Reworking a Nanobody Against a MazG-Type Pyrophosphohydrolase Domain

The target is the putative catalytic core domain of an NTP pyrophosphohydrolase of the MazG type, from the Terrabacteria group; enzymes of this family hydrolyse nucleoside triphosphates. The binder is a nanobody, a single antibody domain that meets its target mainly through three loops, CDR1, CDR2 and CDR3. Residues are numbered sequentially along each chain as shown.

Target sequence: MHISDYQKAILQNKIDHQFNTTNIEKEFLALYGEVAEAFDAYRKMEPVGQELADVAIYLFGLAELLDVDLEKEIQEKMKINATRRYIASGNGYAKRIDDSQKKESNHAQHPHDTMDKGTF
Starting binder sequence: QVQLQESGGGLVQPGGSLRLSCIASGRTDGIYSMGWFRQVPGKERTFVSGISWNRGNEYYVNSVKGRFTISRDRAKNTVYLQMNSLKPEDTAVYYCAARAYGEPDPYWGQGTQVTVSS

A model of the two together, with the target as the first chain:
């Protein structure tokens, strides 16, 4: 089952149970809440698997609501991250080099995160 | 900044069909979904069907699955609802809705009446 299949099933389930799908800001707030619950479980040495599943469910539902193909976006982001270059700084930290030429080329379709491009 | 205009409502006998249309105008380049809601007097507006604008994924409330089909024409900024096997309980005002990037609430049309009676 691909991420896109989960996205569709999650949104259809919200519709079947008449959950609110009309207010995107409330969906973001729900996602923040699930992350907090997962952190709380971790801090209390309780199993986190179901809480992390809740985080993923809200994230996937939100992606579907916003017309985002999350699997595609993850794949592209992982490719970008794998090609980053680093140099050592004079203070002992590795410093990321931002290749603006490569960045422009790699990000031609990327900025769904900014929502400037009408990803719908 | 988005204006929605529904059309295609009317009076039809049980078992009949209607096709609703909704055209979006104004600043439509940020639209990421469109859909249909309906409202019966004295009750709140309820979801009927929706479609993701670019990916074309279709969603239906259980009571209309297999009878209603949503589609869109992106070039015309238009969403359609083909309503088949209509029942008296489908009688309502049908509202077009559109969601656009940066807007927390949907845009709404003025509604079109669908009446199913013998």
């Amino acid at each position: 089952m691909h991420i896109s299949d989960y996205q569709k099933a999650i949104l259809q389930n919200k519709i079947d149970h008449q959950f609110n799908t009309t207010n995107i800001e409330k969906e973001f707030l729900a996602l923040y809440g699930e992350v907090a619950e997962a952190f709380d479980a971790y801090r209390k040495m309780e199993p986190v698997g179901q809480e992390l599943a809740d985080v993923a469910i809200y994230l996937f539902g939100l992606a579907e609501l916003l017309d985002v193909d999350l699997e595609k976006e993850i794949q592209e982001k992982m490719k970008i991250n794998a090609t980053r270059r680093y140099i050592a700084s004079g203070n002992g930290y590795a410093k990321r080099i931002d290749d603006s030429q490569k960045k422009e080329s790699n990000h031609a379709q990327h900025p769904h995160d900014t929502m400037d491009k009408g990803t719908f | 900044q988005v204006q929605l205009q529904e059309s295609g409502g009317g009076l039809v006998q049980p078992g009949g069909s209607l096709r609703l249309s909704c055209i979006a105008s104004g600043r439509t380049d940020g639209i990421y979904s469109m859909g249909w809601f309906r409202q019966v007097p004295g009750k709140e507006r309820t979801f009927v069907s929706g479609i993701s604008w670019n990916r074309g994924n279709e969603y239906y409330v259980n009571s209309v699955k297999g009878r209603f089909t949503i589609s869109r024409d992106r070039a015309k900024n238009t969403v359609y609802l083909q309503m088949n096997s209509l029942k008296p309980e489908d009688t309502a005002v049908y509202y077009c809705a559109a969601r656009a990037y940066g807007e927390p609430d949907p845009y709404w049309g003025q509604g079109t009446q669908v009446t199913v009676s013998s």

The structures described here are computed models, and the effect of every mutation on binding was likewise estimated by computer, never measured.

The modelled site combines helical surface with two loops. Target Leu11, Ile15, Ile24, Leu65 and Leu66 offer greasy surface, while Asp16, Glu25, Glu64, Asp67 and Asp69 make much of the surroundings acidic; Lys8 is a basic exception. In the starting model, binder Tyr32 in CDR1 lay against target Leu65 and Leu66. From CDR2, Arg55 formed a salt bridge with target Glu64 and further contacts along Asp67, Val68 and Asp69, Asn54 hydrogen-bonded to Asp67, and Asn57 and Tyr59 both reached Glu64 and Lys8. The framework added Phe47 against target Ile15 and a salt bridge from Lys65 to target Asp16. CDR3 contributed Arg99, resting on target Thr22.

Step 1 paired Tyr32→Arg in CDR1 with Tyr59→Asn in CDR2. Together they rendered the binder far less potent at binding the target, according to the prediction. In the parent, Tyr32 covered target Leu65 and Leu66, while Tyr59 spread over Lys8, Leu11, Gln12, Ile15 and Glu64 and hydrogen-bonded to Glu64. The model could not place the double mutant reliably, so its new contacts cannot be described. Both changes gave up an aromatic ring beside greasy target residues, which may explain the loss, but their shares cannot be separated. The parent was kept.

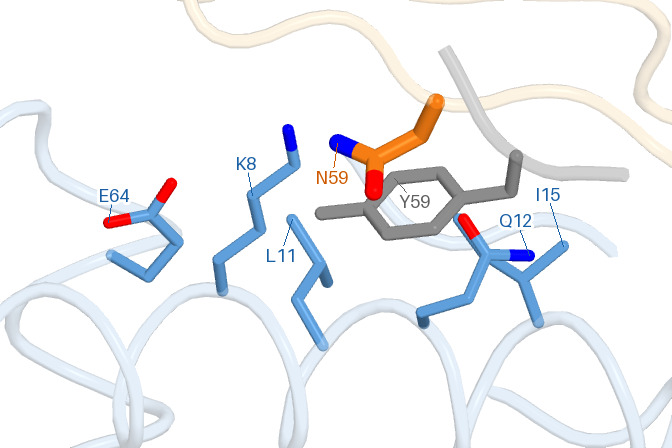
Tyr59→Asn in close-up, with the old side chain in gray, the new one in orange and target Lys8, Leu11, Gln12, Ile15 and Glu64 in blue. Here and below, any dashes link polar atoms that lie close in one sampled model; the description keeps to bonds found in a majority of the models.

Step 2 joined Tyr32→Phe in CDR1 to Arg99→Gly in CDR3. Given this pair, the model would expect binding that is improved. Phe32 still covered target Leu65 and Leu66 and now also met Ile24, whereas Gly99 gave up the contact Arg99 had made with Thr22. The binder also shifted on the target. A ring without a hydroxyl suits such a greasy patch, a plausible reason for the gain, though the part played by Gly99 is unknown. Both mutations were carried forward into the new parent.

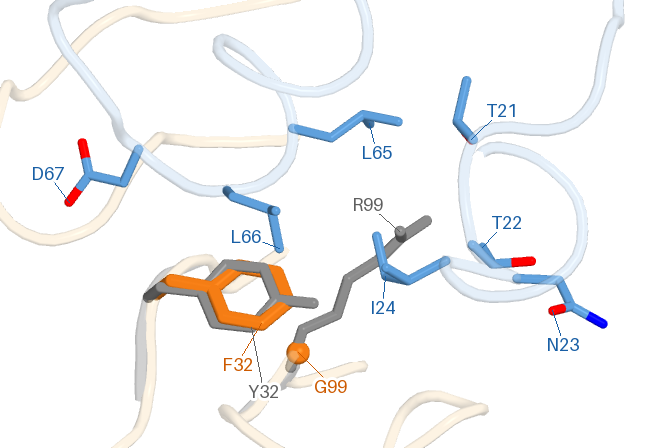
Tyr32→Phe and Arg99→Gly in close-up, with target Thr21, Thr22, Asn23, Ile24, Leu65, Leu66 and Asp67.

Step 3 made a single mutation in CDR3, Asp105→Gly. Annotation: Asp105→Gly, probably a neutral change by the model's estimate. Asp105 had only grazed target Asn23, and Gly105 only grazed Thr22 and Lys117 in a somewhat shifted pose. With so little contact on either side of the exchange, a small effect is unsurprising. The parent kept Asp105.

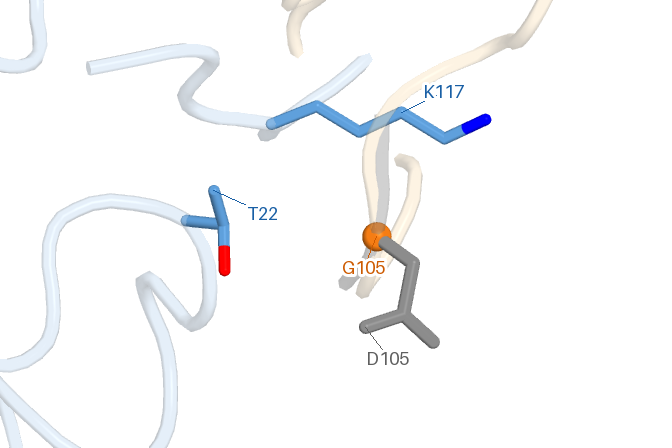
Asp105→Gly in close-up, the old binder laid onto the new pose, with target Thr22 and Lys117.

Step 4 combined Ser52→Tyr in CDR2 with Pro104→Val in CDR3. The pair rendered the binder far less potent at binding the target, as predicted by the model. Ser52 had been in contact with target Asp67, and Pro104 with target Glu25. No dependable pose emerged for the double mutant. Tyrosine is much bulkier than serine, so crowding at position 52 is a possible cause, but this step does not isolate it. Neither mutation was kept.

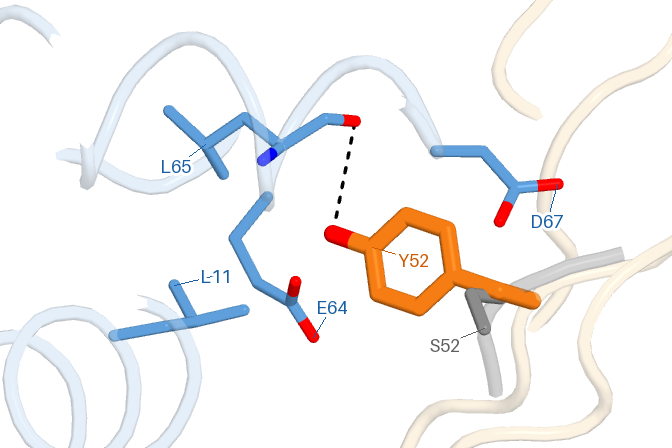
Ser52→Tyr in close-up, with target Leu11, Glu64, Leu65 and Asp67.

Step 5 tried Arg55→Glu in CDR2 together with Asp105→Phe in CDR3. Given these mutations, the model would expect binding that is greatly diminished. Arg55 had held target Glu64 in a salt bridge, lain along Asp67, Val68 and Asp69, and hydrogen-bonded to the backbone of Val68; its own backbone bonded to Asp67. Asp105 barely met Asn23. The variant had no trustworthy pose, but reversing the charge at 55 would set a negative side chain among acidic target residues, a likely source of trouble. Phe105 remains untested by itself. The parent stood.

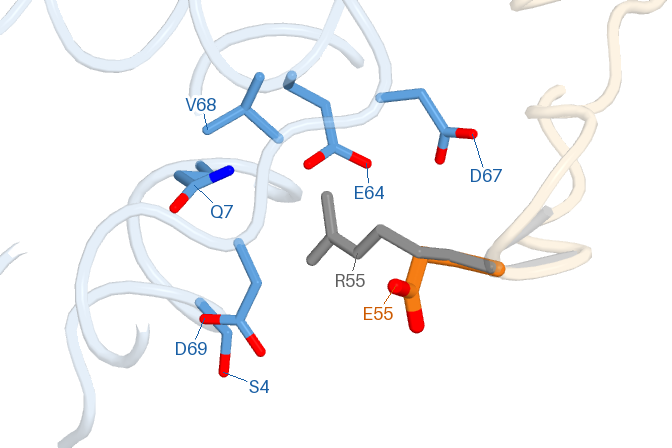
Arg55→Glu in close-up, the variant laid onto the earlier pose, with target Ser4, Gln7, Glu64, Asp67, Val68 and Asp69.

Step 6 changed CDR1 alone, Phe32→Leu. Annotation: Phe32→Leu, probably a worse binder in the model's view. Phe32 had touched target Ile24, Leu65 and Leu66; Leu32 kept only Leu66. Both side chains are greasy, so the loss more likely reflects reduced coverage than polarity. Phe32 stayed in the parent.

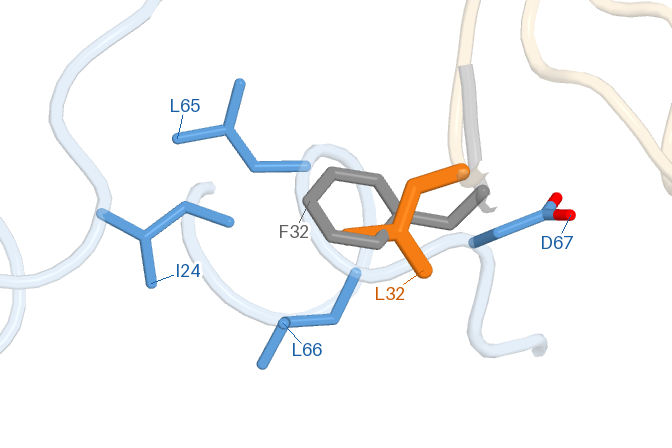
Phe32→Leu in close-up, with target Ile24, Leu65, Leu66 and Asp67.

Step 7 returned to CDR3 with Asp105→Leu. It rendered the binder more potent at binding the target, by the model's prediction. Where Asp105 had scarcely reached target Asn23, Leu105 rested firmly against it. The larger, uncharged side chain probably helped by filling space that the aspartate had left little used. Leu105 joined Phe32 and Gly99 in the parent.

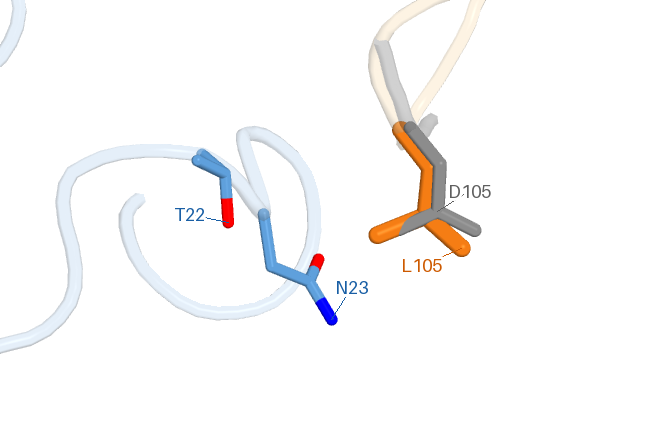
Asp105→Leu in close-up, with target Thr22 and Asn23.

Step 8 coupled Phe32→Tyr in CDR1 with Arg55→Ala in CDR2. Given the two, the model would expect binding that is diminished. Tyr32 kept target Ile24, Leu65 and Leu66 and added Gly118 and Thr119 as the pose shifted. Ala55, however, merely brushed Asp67, and the salt bridge to Glu64 was gone. Losing that charge pairing is a reasonable explanation, although Tyr32 may have contributed. Both mutations were dropped.

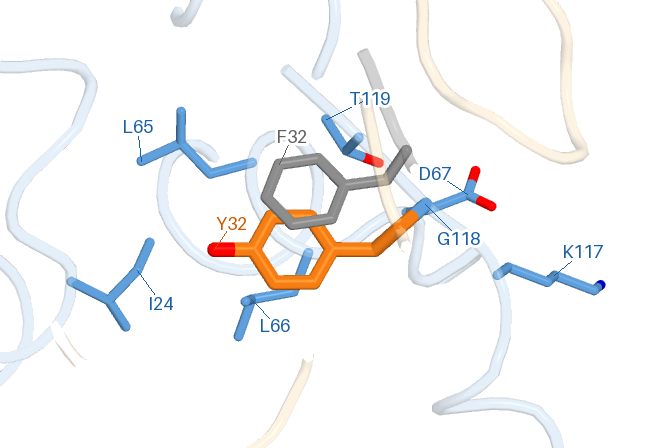
Phe32→Tyr in close-up, with target Ile24, Leu65, Leu66, Asp67, Lys117, Gly118 and Thr119.

Step 9 again used Phe32→Tyr, now with Asn57→Ser in CDR2. Annotation: Phe32→Tyr with Asn57→Ser, probably a worse binder, as computed. Tyr32 met target Leu65 and Leu66 but no longer Ile24. Asn57 had hydrogen-bonded to Glu64; the shorter Ser57 only skimmed Lys8 and Glu64. Either loss could account for the result. The parent retained Phe32 and Asn57.

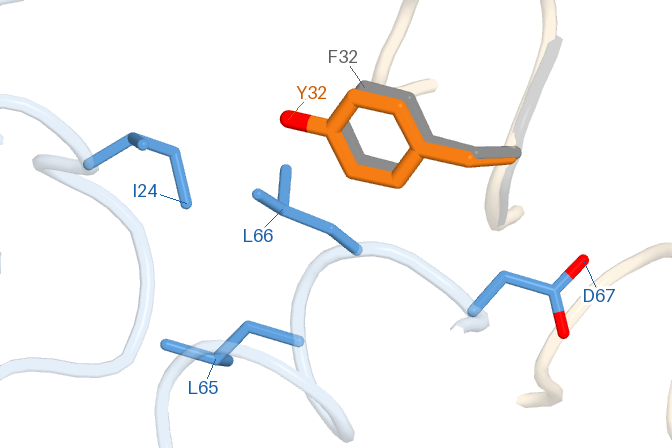
Phe32→Tyr in close-up, the old binder laid onto the new pose, with target Ile24, Leu65, Leu66 and Asp67.

Step 10 put Arg55→Lys in CDR2 alongside Tyr101→Asp in CDR3. The combination rendered the binder far less potent at binding the target in the model's prediction. Arg55 made its usual acidic contacts, while Tyr101 lay on target Leu66 and its side chain hydrogen-bonded to that residue's backbone. The variant could not be placed with confidence. Aspartate is small and charged, a poor substitute for a ring on leucine, but the step does not show which mutation did the damage. The parent was unchanged.

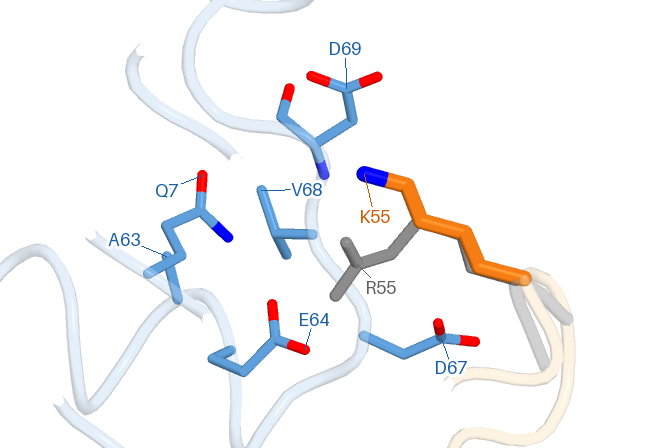
Arg55→Lys in close-up, the variant laid onto the earlier pose, with target Gln7, Ala63, Glu64, Asp67, Val68 and Asp69.

Step 11 tested Arg55→Lys once more, this time with Pro104→Glu in CDR3. Given this pair, the model would expect binding that is essentially unaltered. Lys55 preserved the salt bridge with target Glu64 and the contacts with Asp67, Val68 and Asp69, and gained a hydrogen bond to the backbone of Val68. Glu104 kept the backbone pairing with Ile24 and hydrogen-bonded to Asn23, but sat near the like-charged Glu25. Lysine's positive charge probably lets it stand in for arginine here. With no gain predicted, neither mutation was adopted.

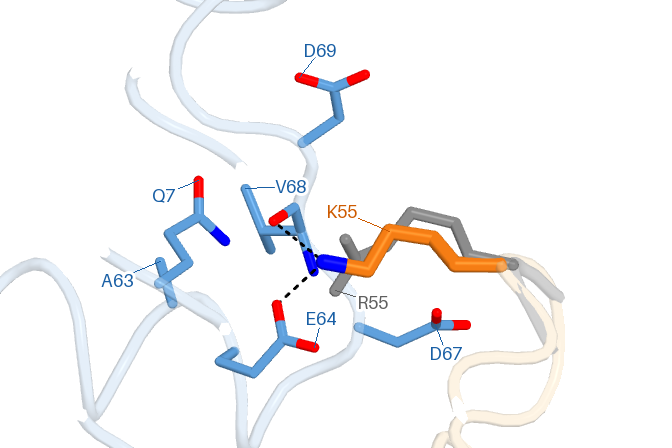
Arg55→Lys in close-up, with target Gln7, Ala63, Glu64, Asp67, Val68 and Asp69.

Step 12 brought together Phe32→Ile in CDR1 and Pro104→Val in CDR3. Annotation: Phe32→Ile with Pro104→Val, probably a better binder, on the model's reckoning. Ile32 touched target Leu66 and Asp67, giving up Ile24 and Leu65. Val104 maintained the backbone pairing with Ile24 and added contact with Glu25, while Tyr101 lost its hydrogen bond to Leu66. The contacts do not clearly explain the gain, nor say which mutation earned it. Ile32 and Val104 entered the parent beside Gly99 and Leu105.

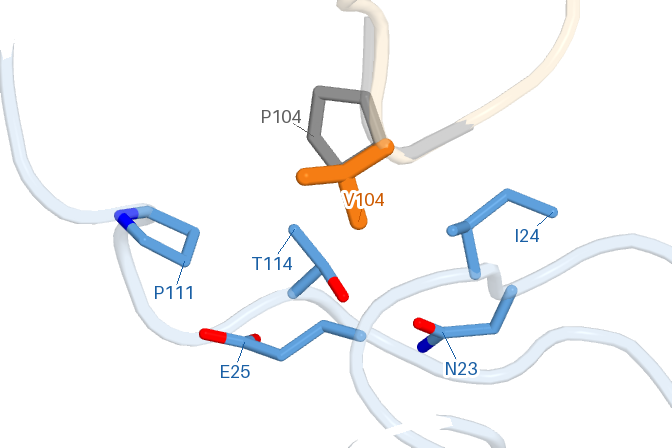
Pro104→Val in close-up, the old binder laid onto the new pose, with target Asn23, Ile24, Glu25, Pro111 and Thr114.

Step 13 changed CDR3 alone, Leu105→Ser. It rendered the binder less potent at binding the target, so the model predicted. Leu105 had rested on target Asn23; Ser105 just grazed Thr22, and the pose moved. The smaller polar side chain probably leaves that space poorly filled. Leu105 was retained.

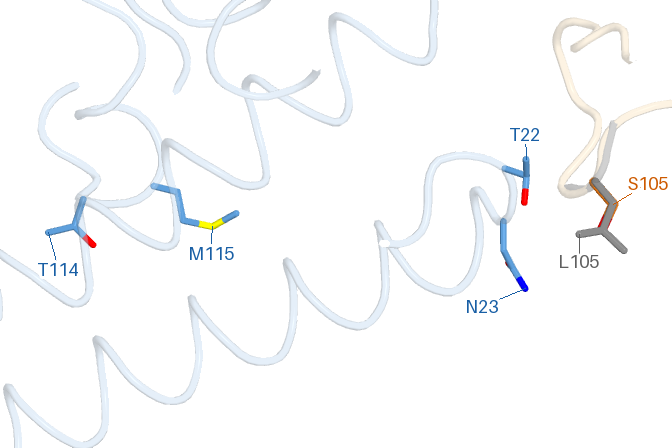
Leu105→Ser in close-up, with target Thr22, Asn23, Thr114 and Met115.

Step 14 set Arg55→Ile in CDR2 beside Pro106→Leu in CDR3. Given both, the model would expect binding that is greatly diminished. Ile55 kept its backbone bond to target Asp67 and some contact with Asp67 and Val68, but had no charge to offer Glu64. Leu106 lost the contact Pro106 had made with Thr22. In the shifted pose, binder Ser33 and Phe47 gained contact with target Phe120, evidently without compensating. The missing salt bridge is a likely factor, not an isolated one. The parent went on unchanged.

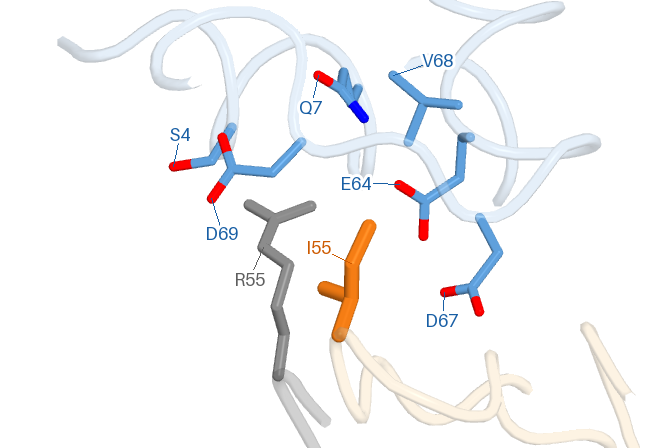
Arg55→Ile in close-up, with target Ser4, Gln7, Glu64, Asp67, Val68 and Asp69.

Step 15 combined Ile32→Pro in CDR1 with Arg55→Ser in CDR2. Annotation: Ile32→Pro with Arg55→Ser, probably a much worse binder, by prediction. Pro32 held target Leu66 but not Asp67. Ser55 retained only its backbone bond to Asp67, though neighbouring Asn54 gained contact with that residue. Serine is too short and uncharged to replace arginine's salt bridge, which probably mattered, but Pro32 may also have hurt. Both were rejected.

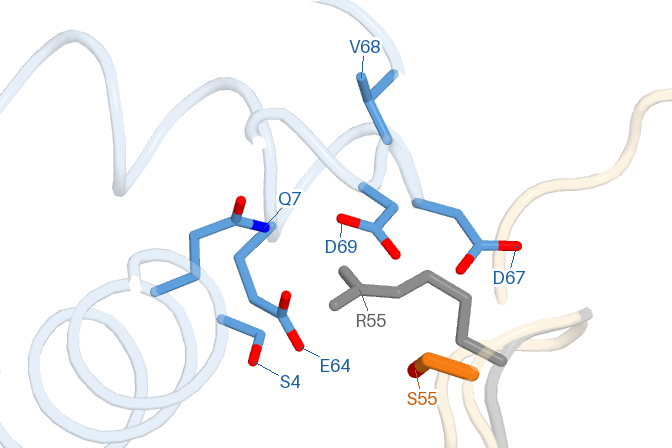
Arg55→Ser in close-up, with target Ser4, Gln7, Glu64, Asp67, Val68 and Asp69.

Step 16 paired Asn54→Gln in CDR2 with Leu105→Ser in CDR3. The two rendered the binder less potent at binding the target, in the model's estimate. Gln54 kept its backbone bond to target Asp67 but lost the additional hydrogen bond Asn54 had made there. Ser105 again only grazed Thr22, in a shifted pose. Since Leu105→Ser had already been predicted to weaken binding alone, the result says little about Gln54. The parent kept Asn54 and Leu105.

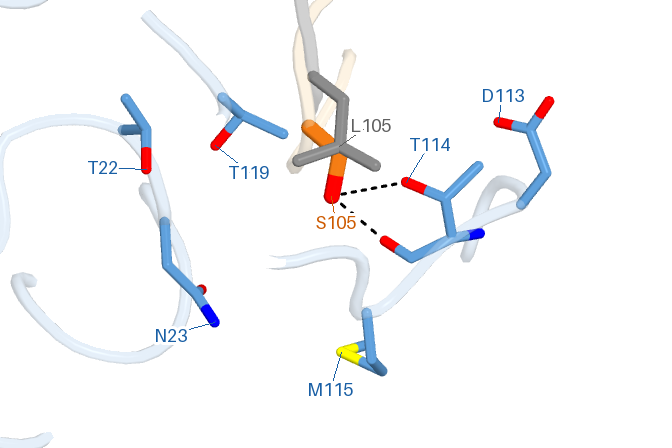
Leu105→Ser in close-up, with target Thr22, Asn23, Asp113, Thr114, Met115 and Thr119.

Step 17 was a single CDR2 mutation, Tyr59→Glu. Given Tyr59→Glu, the model would expect binding that is greatly diminished. Tyr59 had spanned target Lys8, Leu11, Gln12, Ile15 and Glu64, with a hydrogen bond to Glu64. No reliable pose was found for Glu59. It lacks the ring that covered the greasy residues and would bring negative charge towards Glu64, a probable reason for the failure. Tyr59 remained.

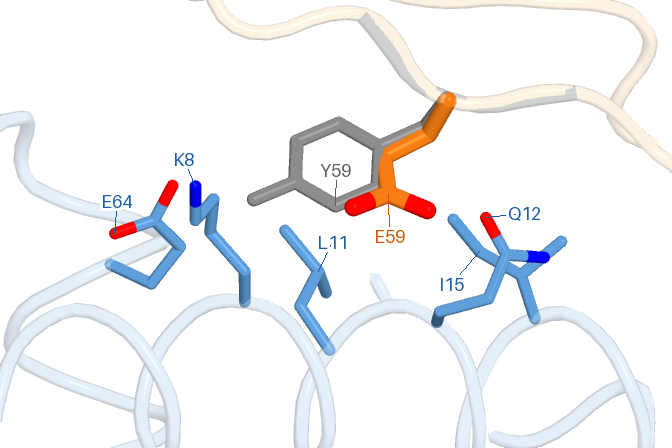
Tyr59→Glu in close-up, the variant laid onto the earlier pose, with target Lys8, Leu11, Gln12, Ile15 and Glu64.

Step 18 joined Ile32→Tyr in CDR1 to Val104→Pro in CDR3. Annotation: Ile32→Tyr with Val104→Pro, probably a worse binder, according to the model. Tyr32 returned to target Leu65 and Leu66 and left Asp67. Pro104 still touched Glu25 but lost the backbone pairing with Ile24. As the pose shifted, Asn57 and Tyr59 lost contact with Lys8, and Tyr59 also lost Gln12. These scattered losses fit the weaker prediction without assigning it to either mutation. Ile32 and Val104 stayed.

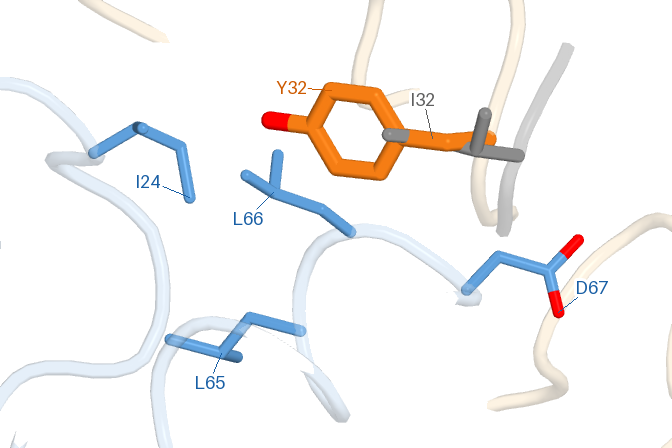
Ile32→Tyr in close-up, with target Ile24, Leu65, Leu66 and Asp67.

The best design overall was therefore the parent established at step 12. It differs from the start by Tyr32→Ile, Arg99→Gly, Pro104→Val and Asp105→Leu, and is predicted to bind far better than the starting nanobody.

Final binder sequence: QVQLQESGGGLVQPGGSLRLSCIASGRTDGIISMGWFRQVPGKERTFVSGISWNRGNEYYVNSVKGRFTISRDRAKNTVYLQMNSLKPEDTAVYYCAAGAYGEVLPYWGQGTQVTVSS

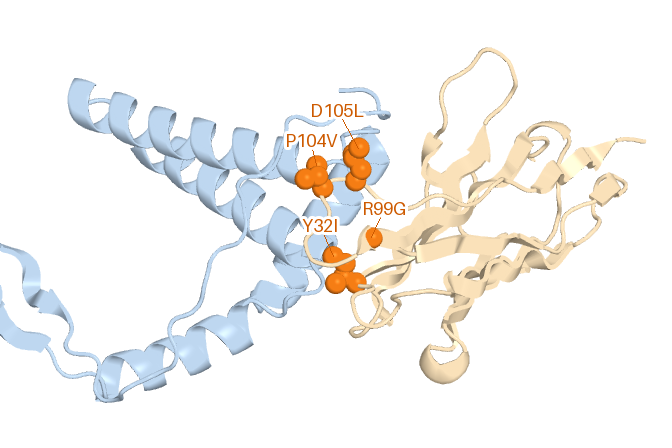
The whole final complex, with the target in pale blue, the binder in pale orange and the side chains that differ from the start as orange spheres.

What this target wants, as far as the predictions show, is a binder anchored by CDR2. Position 59 favors tyrosine, whose ring covers target Leu11 and Ile15 while it bonds to Glu64; glutamate alone was predicted to be ruinous, and asparagine failed in company. Position 55 favors a long, positively charged side chain facing Glu64 and Asp67. Arginine served throughout, and lysine matched it in one pair but not beside Tyr101→Asp. Glutamate, alanine, isoleucine and serine all appeared in weakened designs, though always with a second mutation. Asn54 and Asn57 are worth keeping for their bonds to Asp67 and Glu64, with the caution that neither was tested alone.

At position 32, the predictions favor a greasy side chain against Leu66 and its neighbours. Phenylalanine surpassed leucine in a direct comparison, while isoleucine succeeded together with Val104. Tyrosine, arginine and proline are less promising there, again only from paired tests. In CDR3, position 105 gives the clearest lesson: leucine against Asn23 was favored over aspartate and serine in single changes, and glycine brought no gain over aspartate. Valine at 104 suits the final design, but its separate worth is unproven. The mutations to avoid first are those that remove positive charge at 55, strip the ring from 59 or put a small polar residue at 105; bulk at 52 and acid at 101 also look risky, on the evidence of one pair each.